Side-chain edits at the interface of a minibinder and a PPC domain

The target was a PPC domain-containing protein, possibly represented here by a single domain. Its binding site comprised a helix, the acidic loop leading into it, and neighbouring strands and loops.

Target sequence: MREVELGDGDRRVLVVVVDKGEDAVAAVNEVAQRHDIRGARVTAVGGFASADLGYFEREKRDYRTIPVREQVEVLSLLGDIAENEGKPALHVHAVLGRRDGSTVGGHLLHGEVWPTLEVIISEVGASLAKRVDQETGLALLAGTTAP

Starting sequence of the 94-residue minibinder: SVLDKFRKKSKEGYKPAGYIKLKGKEAEDFFEFLKKKGLISKKLKINKSKQLLVLFYIDEDGNVSFLQVINYNKQIILDKKELKKFNKYLKKYR

Modelled complex:
């Protein structure tokens, strides 16, 4: 993985190129932790050789895994980085394009990059925080903390 | 073992961002290892019917520089001090 940092203060923009064979979620989370990114939006385009998506099942209060075991286009990858128990954590959903043009989407659990993933991380000018939601058990975005 | 998987990844150096899926006894053993070494709260419990997803990054020196454990809707990320402990154990068993 390679990165370029632009901007200054709490409005940094990082351009991150994730290399083939790397996991997208692990790579972005590592960048977020190493740069102490506490509040950002995340977008990306690229390809995956394989992935697992999640669908949150209300009755089970957990994710059903949707395996993707084929090369796909990353048509959309949208997420945020916020503090979860004082540590930066990525929350990201993806829409993936199959060979025949059909799509599959969900919460991105992990994705093996191929041939590249081009990620933009844009700080929002404040720290964002997650709190565990009692109804779902999920750490959900709850507010901001002062710079 | 799970520790063997991390040692192999730390020596490869080619694909630094990766994941490991653990089920059953491997998941329980890894989770108990993390508790025993003070890397996570001893009060935490895993959902045994679910897998552990372990996301990691291995730096150019072969150290694990990021580790996240996901089980059910719970996620745990190691901080810098916890990662230093984790890497010390990995080096002991190289």

All structures and binding outcomes were computed, and none was measured. Each design was made from the baseline, meaning the best design up to that point.

Initially, binder Leu55, Tyr57, Phe66 and Gln68 faced the target helix at Val25, Asn29 and Glu30, while binder Ala17 formed a backbone hydrogen bond with target Asp23. Farther out, binder Lys21 and Lys50 formed salt bridges with target Asp52 and Asp62, respectively.

The first design changed Leu55 to Asn, which, per the model, probably impaired recognition of the target. Leucine, on the binder's second strand, had rested against target Val25, whereas asparagine only grazed that area. Binder Gln68 also lost its hydrogen bond to target Asn29. In this setting, a hydrophobic contact seemed to have been given up without a polar bond in return.

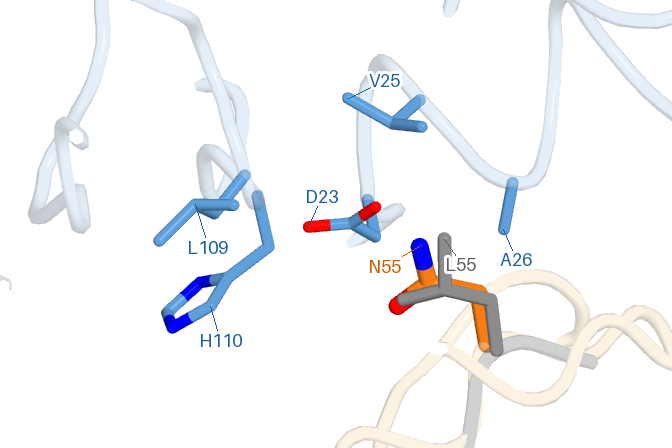
Leu55 to Asn near target Asp23, Val25, Ala26, Leu109 and His110, with the old side chain gray, the new one orange and target residues blue. Each close-up shows one of several predicted models, with close polar atoms joined by dashes; the text follows the consensus of the predictions, so the two can differ.

Tyr19 to Phe with Tyr57 to Arg was flagged as lowering predicted affinity. Without its hydroxyl, binder residue 19, on the first strand, kept contact with target His110 but lost Asp23. Arg57 retained the contacts with target Met1 and Glu30 and added a salt bridge to Glu22. That charge pair apparently did not offset the losses, although neither edit could be blamed individually.

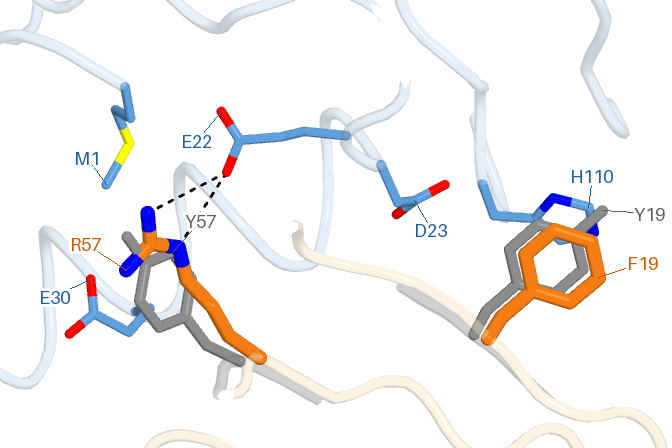
Tyr19 to Phe and Tyr57 to Arg, with target Met1, Glu22, Asp23, Glu30 and His110.

For the Gln68 to Met variant, modelled affinity rose relative to the baseline. This third-strand residue exchanged a hydrogen bond to target Asn29 for packing against Val25 and Ala26, a nonpolar patch that plausibly suited a flexible, hydrophobic side chain. The binder shifted, losing the backbone bond from its Ala17 to target Asp23 and gaining a hydrogen bond from its Tyr57 to target Glu22. Met68 was carried forward.

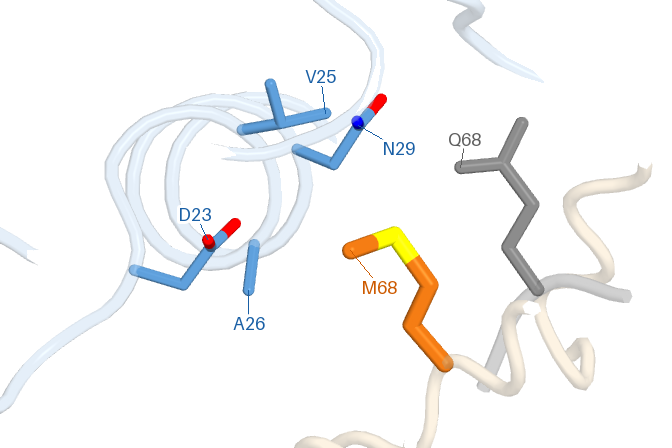
Gln68 to Met, with target Asp23, Val25, Ala26 and Asn29.

Ala17 to Asn with Phe66 to Asp was predicted to reduce affinity sharply compared with the baseline. Binder Ala17 had touched target Glu22, and binder Phe66 had covered Ala26, Asn29, Glu30 and Gln33 of the target helix. The variant could not be placed reliably, so its contacts were unknown. Replacing an aromatic ring with a negative charge beside target Glu30 was a plausible cause, but the edits were not separated.

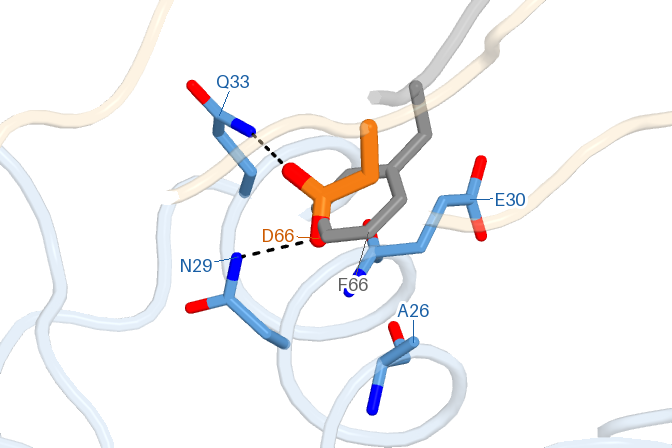
Phe66 to Asp, with target Ala26, Asn29, Glu30 and Gln33.

According to the model, Met68 to Phe probably impaired recognition severely. Both side chains lay against target Val25 and Ala26, so the contacts did not explain the drop. A rigid ring may have fitted less comfortably than the slender methionine chain.

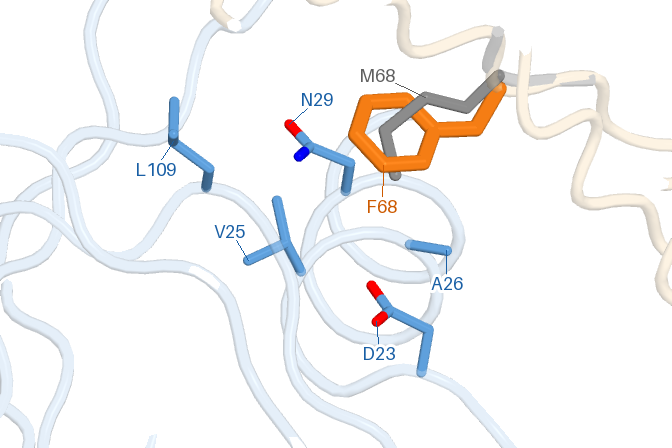
Met68 to Phe, with target Asp23, Val25, Ala26, Asn29 and Leu109.

Phe66 to Tyr registered a decline in predicted affinity. The third-strand ring still met target Asn29, Glu30 and Gln33, but no longer Ala26. In the shifted pose, binder Ala17 regained its backbone bond to target Asp23, while binder Tyr57 lost its bond to target Glu22. The added hydroxyl may have disturbed how the ring sat on the helix.

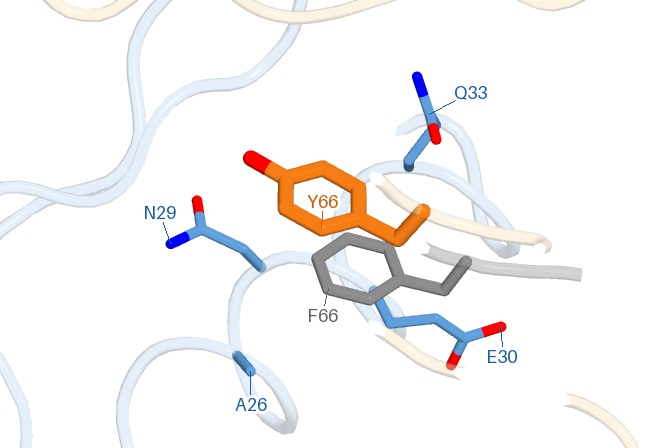
Phe66 to Tyr, with target Ala26, Asn29, Glu30 and Gln33.

For the variant combining Leu78 to Ile and Lys80 to Glu, computed affinity fell. Leu78, in a binder loop, had brushed target Gln33, whereas isoleucine made no lasting contact. Position 80, in the binder's third helix, had no stable partner with either charge. The pose moved, suggesting an indirect effect that the local contacts left unexplained.

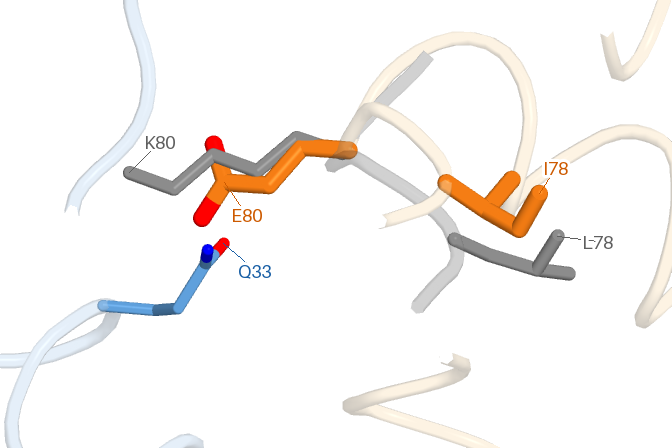
Leu78 to Ile and Lys80 to Glu, with target Gln33.

Ile46 to Leu with Met68 to Gln was expected to reduce affinity relative to the baseline. Binder loop residue 46 made no steady contact in either form. Gln68 recovered the hydrogen bond to target Asn29 and surrendered the packing on Val25 and Ala26. This agreed with the earlier preference for methionine, though an effect of Leu46 could not be excluded.

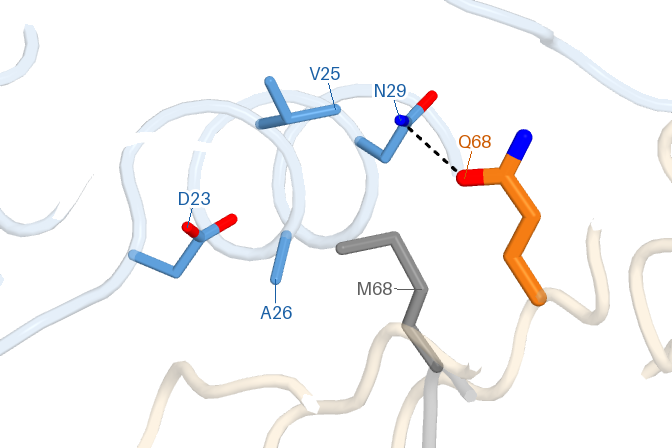
Met68 to Gln, with target Asp23, Val25, Ala26 and Asn29.

Per the model, Tyr57 to Ala with Leu78 to Phe probably left recognition intact, and the baseline was retained. Tyr57 had spanned target Met1, Glu22, Ala26, Ala27 and Glu30, of which alanine reached only Glu30. As the binder moved, the backbones of its Phe78 and Ala17 bonded to the target, the former at Gln33 and the latter at Glu22 and Asp23. These bonds may have compensated for the missing ring.

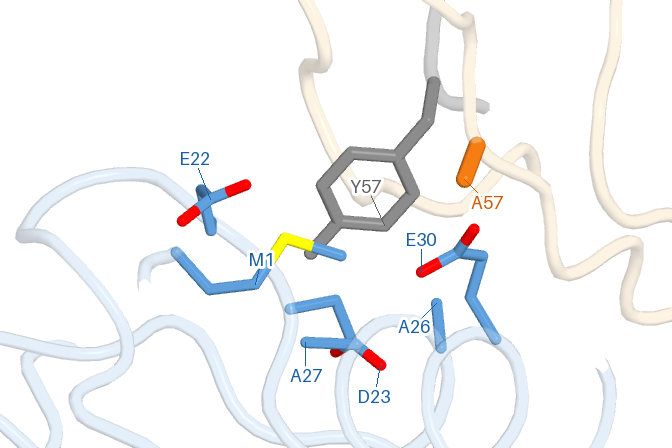
Tyr57 to Ala, with target Met1, Glu22, Asp23, Ala26, Ala27 and Glu30.

Pro16 to Gly was flagged as raising predicted affinity. Proline, in the loop before the binder's first strand, had only skimmed target Met1 and Glu22, and glycine merely grazed Glu22. However, the pose shifted and neighbouring Ala17 gained backbone hydrogen bonds to target Glu22 and Asp23. Glycine's flexibility may have let these form with less strain, since similar bonds had appeared before without a net benefit. Gly16 joined Met68 in the baseline.

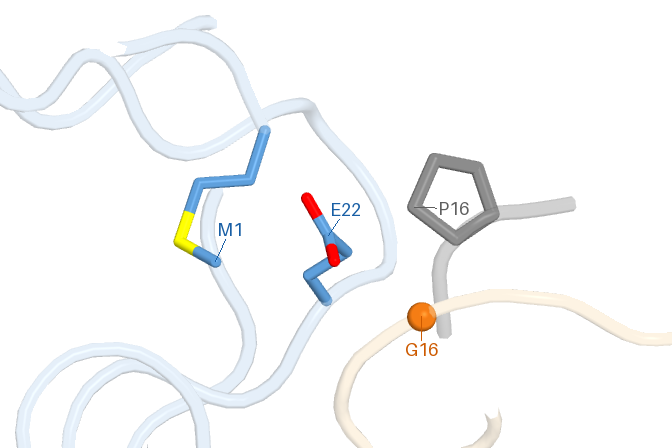
Pro16 to Gly, with target Met1 and Glu22.

For the Gly16 to Arg variant, modelled affinity fell below the baseline. Arginine lay against target Glu22 without forming a salt bridge, and binder Ala17 lost its packing on target Asp23. The added contact was perhaps worth less than glycine's backbone freedom.

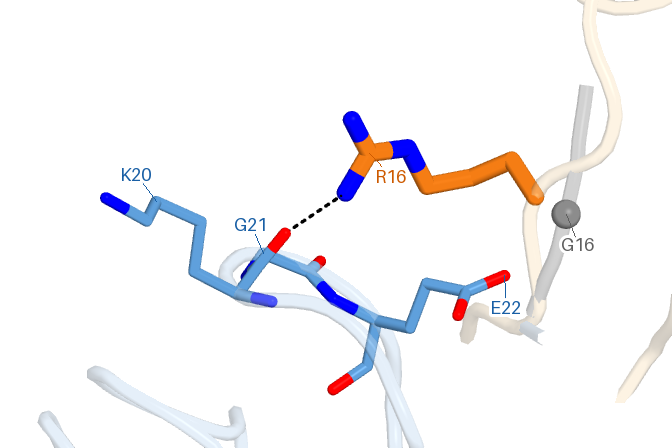
Gly16 to Arg, with target Lys20, Gly21 and Glu22.

Gly16 to Asn was also predicted to reduce affinity. Asparagine scarcely reached target Met1, and in the altered pose binder Ala17 lost its backbone bonds to target Glu22 and Asp23. This supported the inference that position 16 mattered mainly through the adjoining backbone.

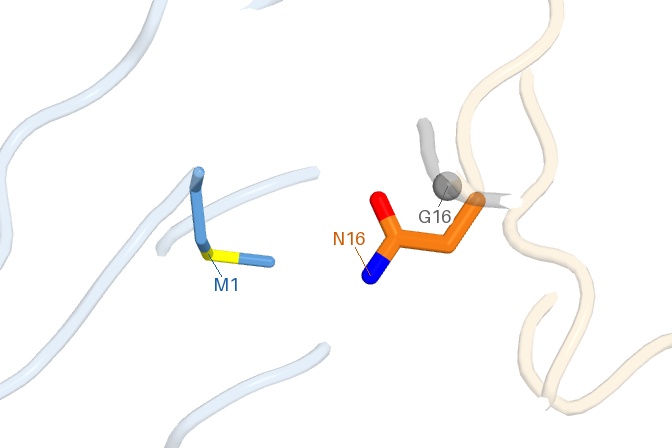
Gly16 to Asn near target Met1, with the old binder laid onto the new pose.

In the model, Lys50 to Tyr probably left recognition unchanged, and the edit was not kept. This binder loop residue lost its salt bridge to target Asp62 and found no stable replacement. Either the bridge contributed little, or gains elsewhere balanced it, such as a hydrogen bond from binder Gln75 to the backbone of target Leu90.

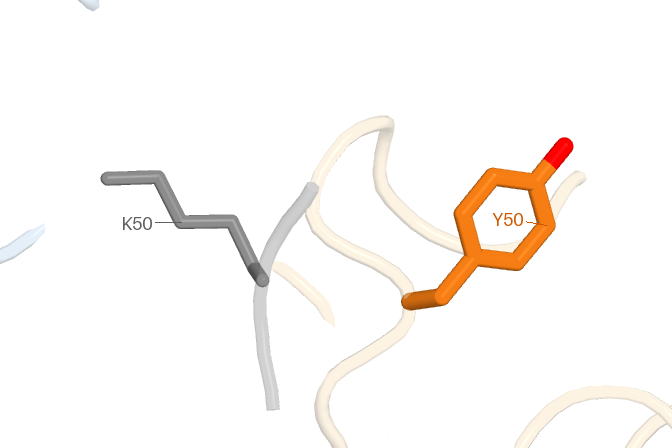
Lys50 to Tyr, with the old binder laid onto the new pose and no target residue close enough to draw.

Tyr19 to Asn with Leu55 to Asn registered a gain in predicted affinity, and both edits were carried forward. Asn19 kept the tyrosine's contacts with target Asp23 and His110. Asn55 left target Val25, stayed against Ala26 and hydrogen-bonded to Asn29, as an amide can and leucine cannot. The binder shifted, bringing its Met68 against target Asn29 and bonding its Tyr14 to the backbone of target Gly21. Because Asn55 alone had been unfavourable in the starting design, its value probably depended on Asn19, Met68 or Gly16, and neither new edit could take sole credit.

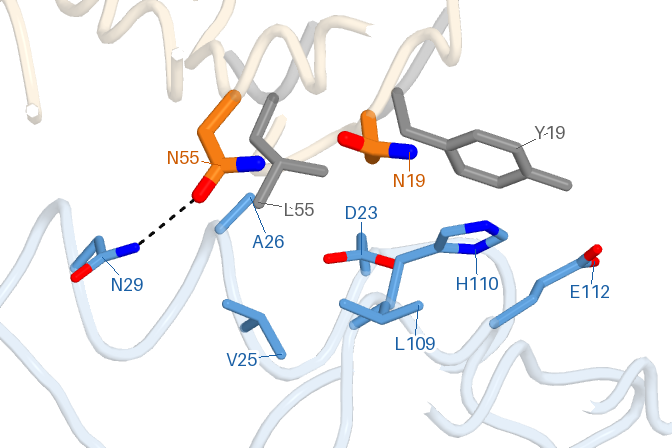
Tyr19 to Asn and Leu55 to Asn, with target Asp23, Val25, Ala26, Asn29, Leu109, His110 and Glu112.

For the Tyr72 to Trp variant, computed affinity stayed level, and the baseline stood. In this binder loop, tyrosine had hydrogen-bonded to the backbones of target Arg61 and Thr136. Tryptophan lost those bonds and the contact with target Gly137, but kept Arg61, Asp62 and Leu138 as neighbours and added Phe56 and Tyr63. Aromatic packing appeared to balance the lost polar interactions.

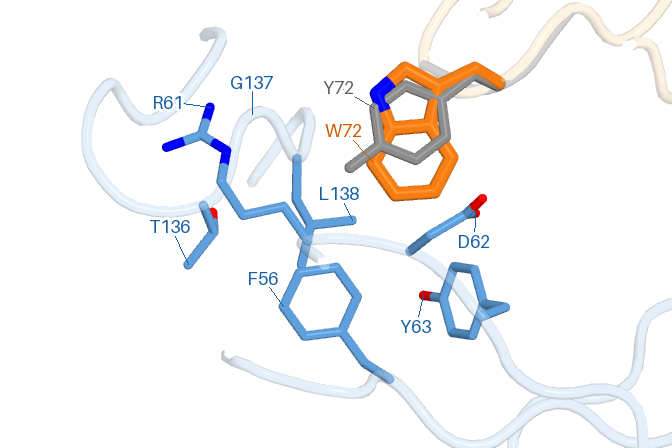
Tyr72 to Trp, with target Phe56, Arg61, Asp62, Tyr63, Thr136, Gly137 and Leu138.

The best design overall carried Pro16 to Gly, Tyr19 to Asn, Leu55 to Asn and Gln68 to Met. It was predicted to bind far better than the starting design, with a confidently modelled interface.

Final sequence: SVLDKFRKKSKEGYKGAGNIKLKGKEAEDFFEFLKKKGLISKKLKINKSKQLLVNFYIDEDGNVSFLMVINYNKQIILDKKELKKFNKYLKKYR

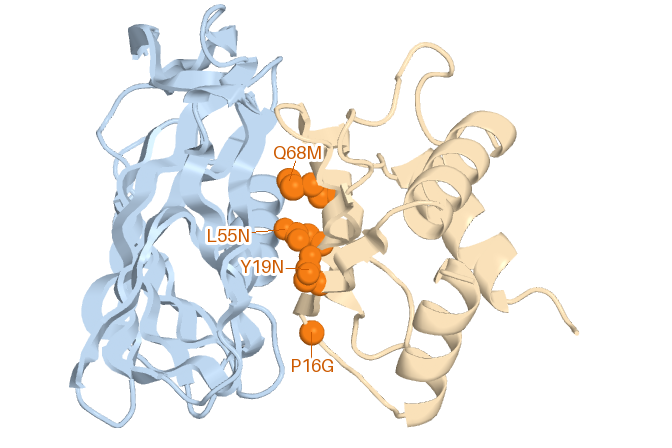
The whole final complex, with the target pale blue, the binder pale orange and side chains that differ from the start as orange spheres.

Along the target helix, the predictions favoured phenylalanine at binder position 66 and flexible, hydrophobic methionine at 68. Beside the acidic loop they favoured glycine at binder position 16, with the Ala17 backbone bonded to target Glu22 and Asp23. In that background, asparagines at binder positions 19 and 55 were preferred as a pair, meeting target His110 and Asn29, respectively. Binder position 72 accepted either tyrosine or tryptophan against target Arg61, Asp62 and Leu138, while binder Lys50 was replaceable, as was Tyr57 when alanine came with Phe78.

The binder changes to avoid, by these predictions, were phenylalanine or glutamine at 68, tyrosine and possibly aspartate at 66, proline, arginine or asparagine at 16, and asparagine at 55 without its accompanying edits.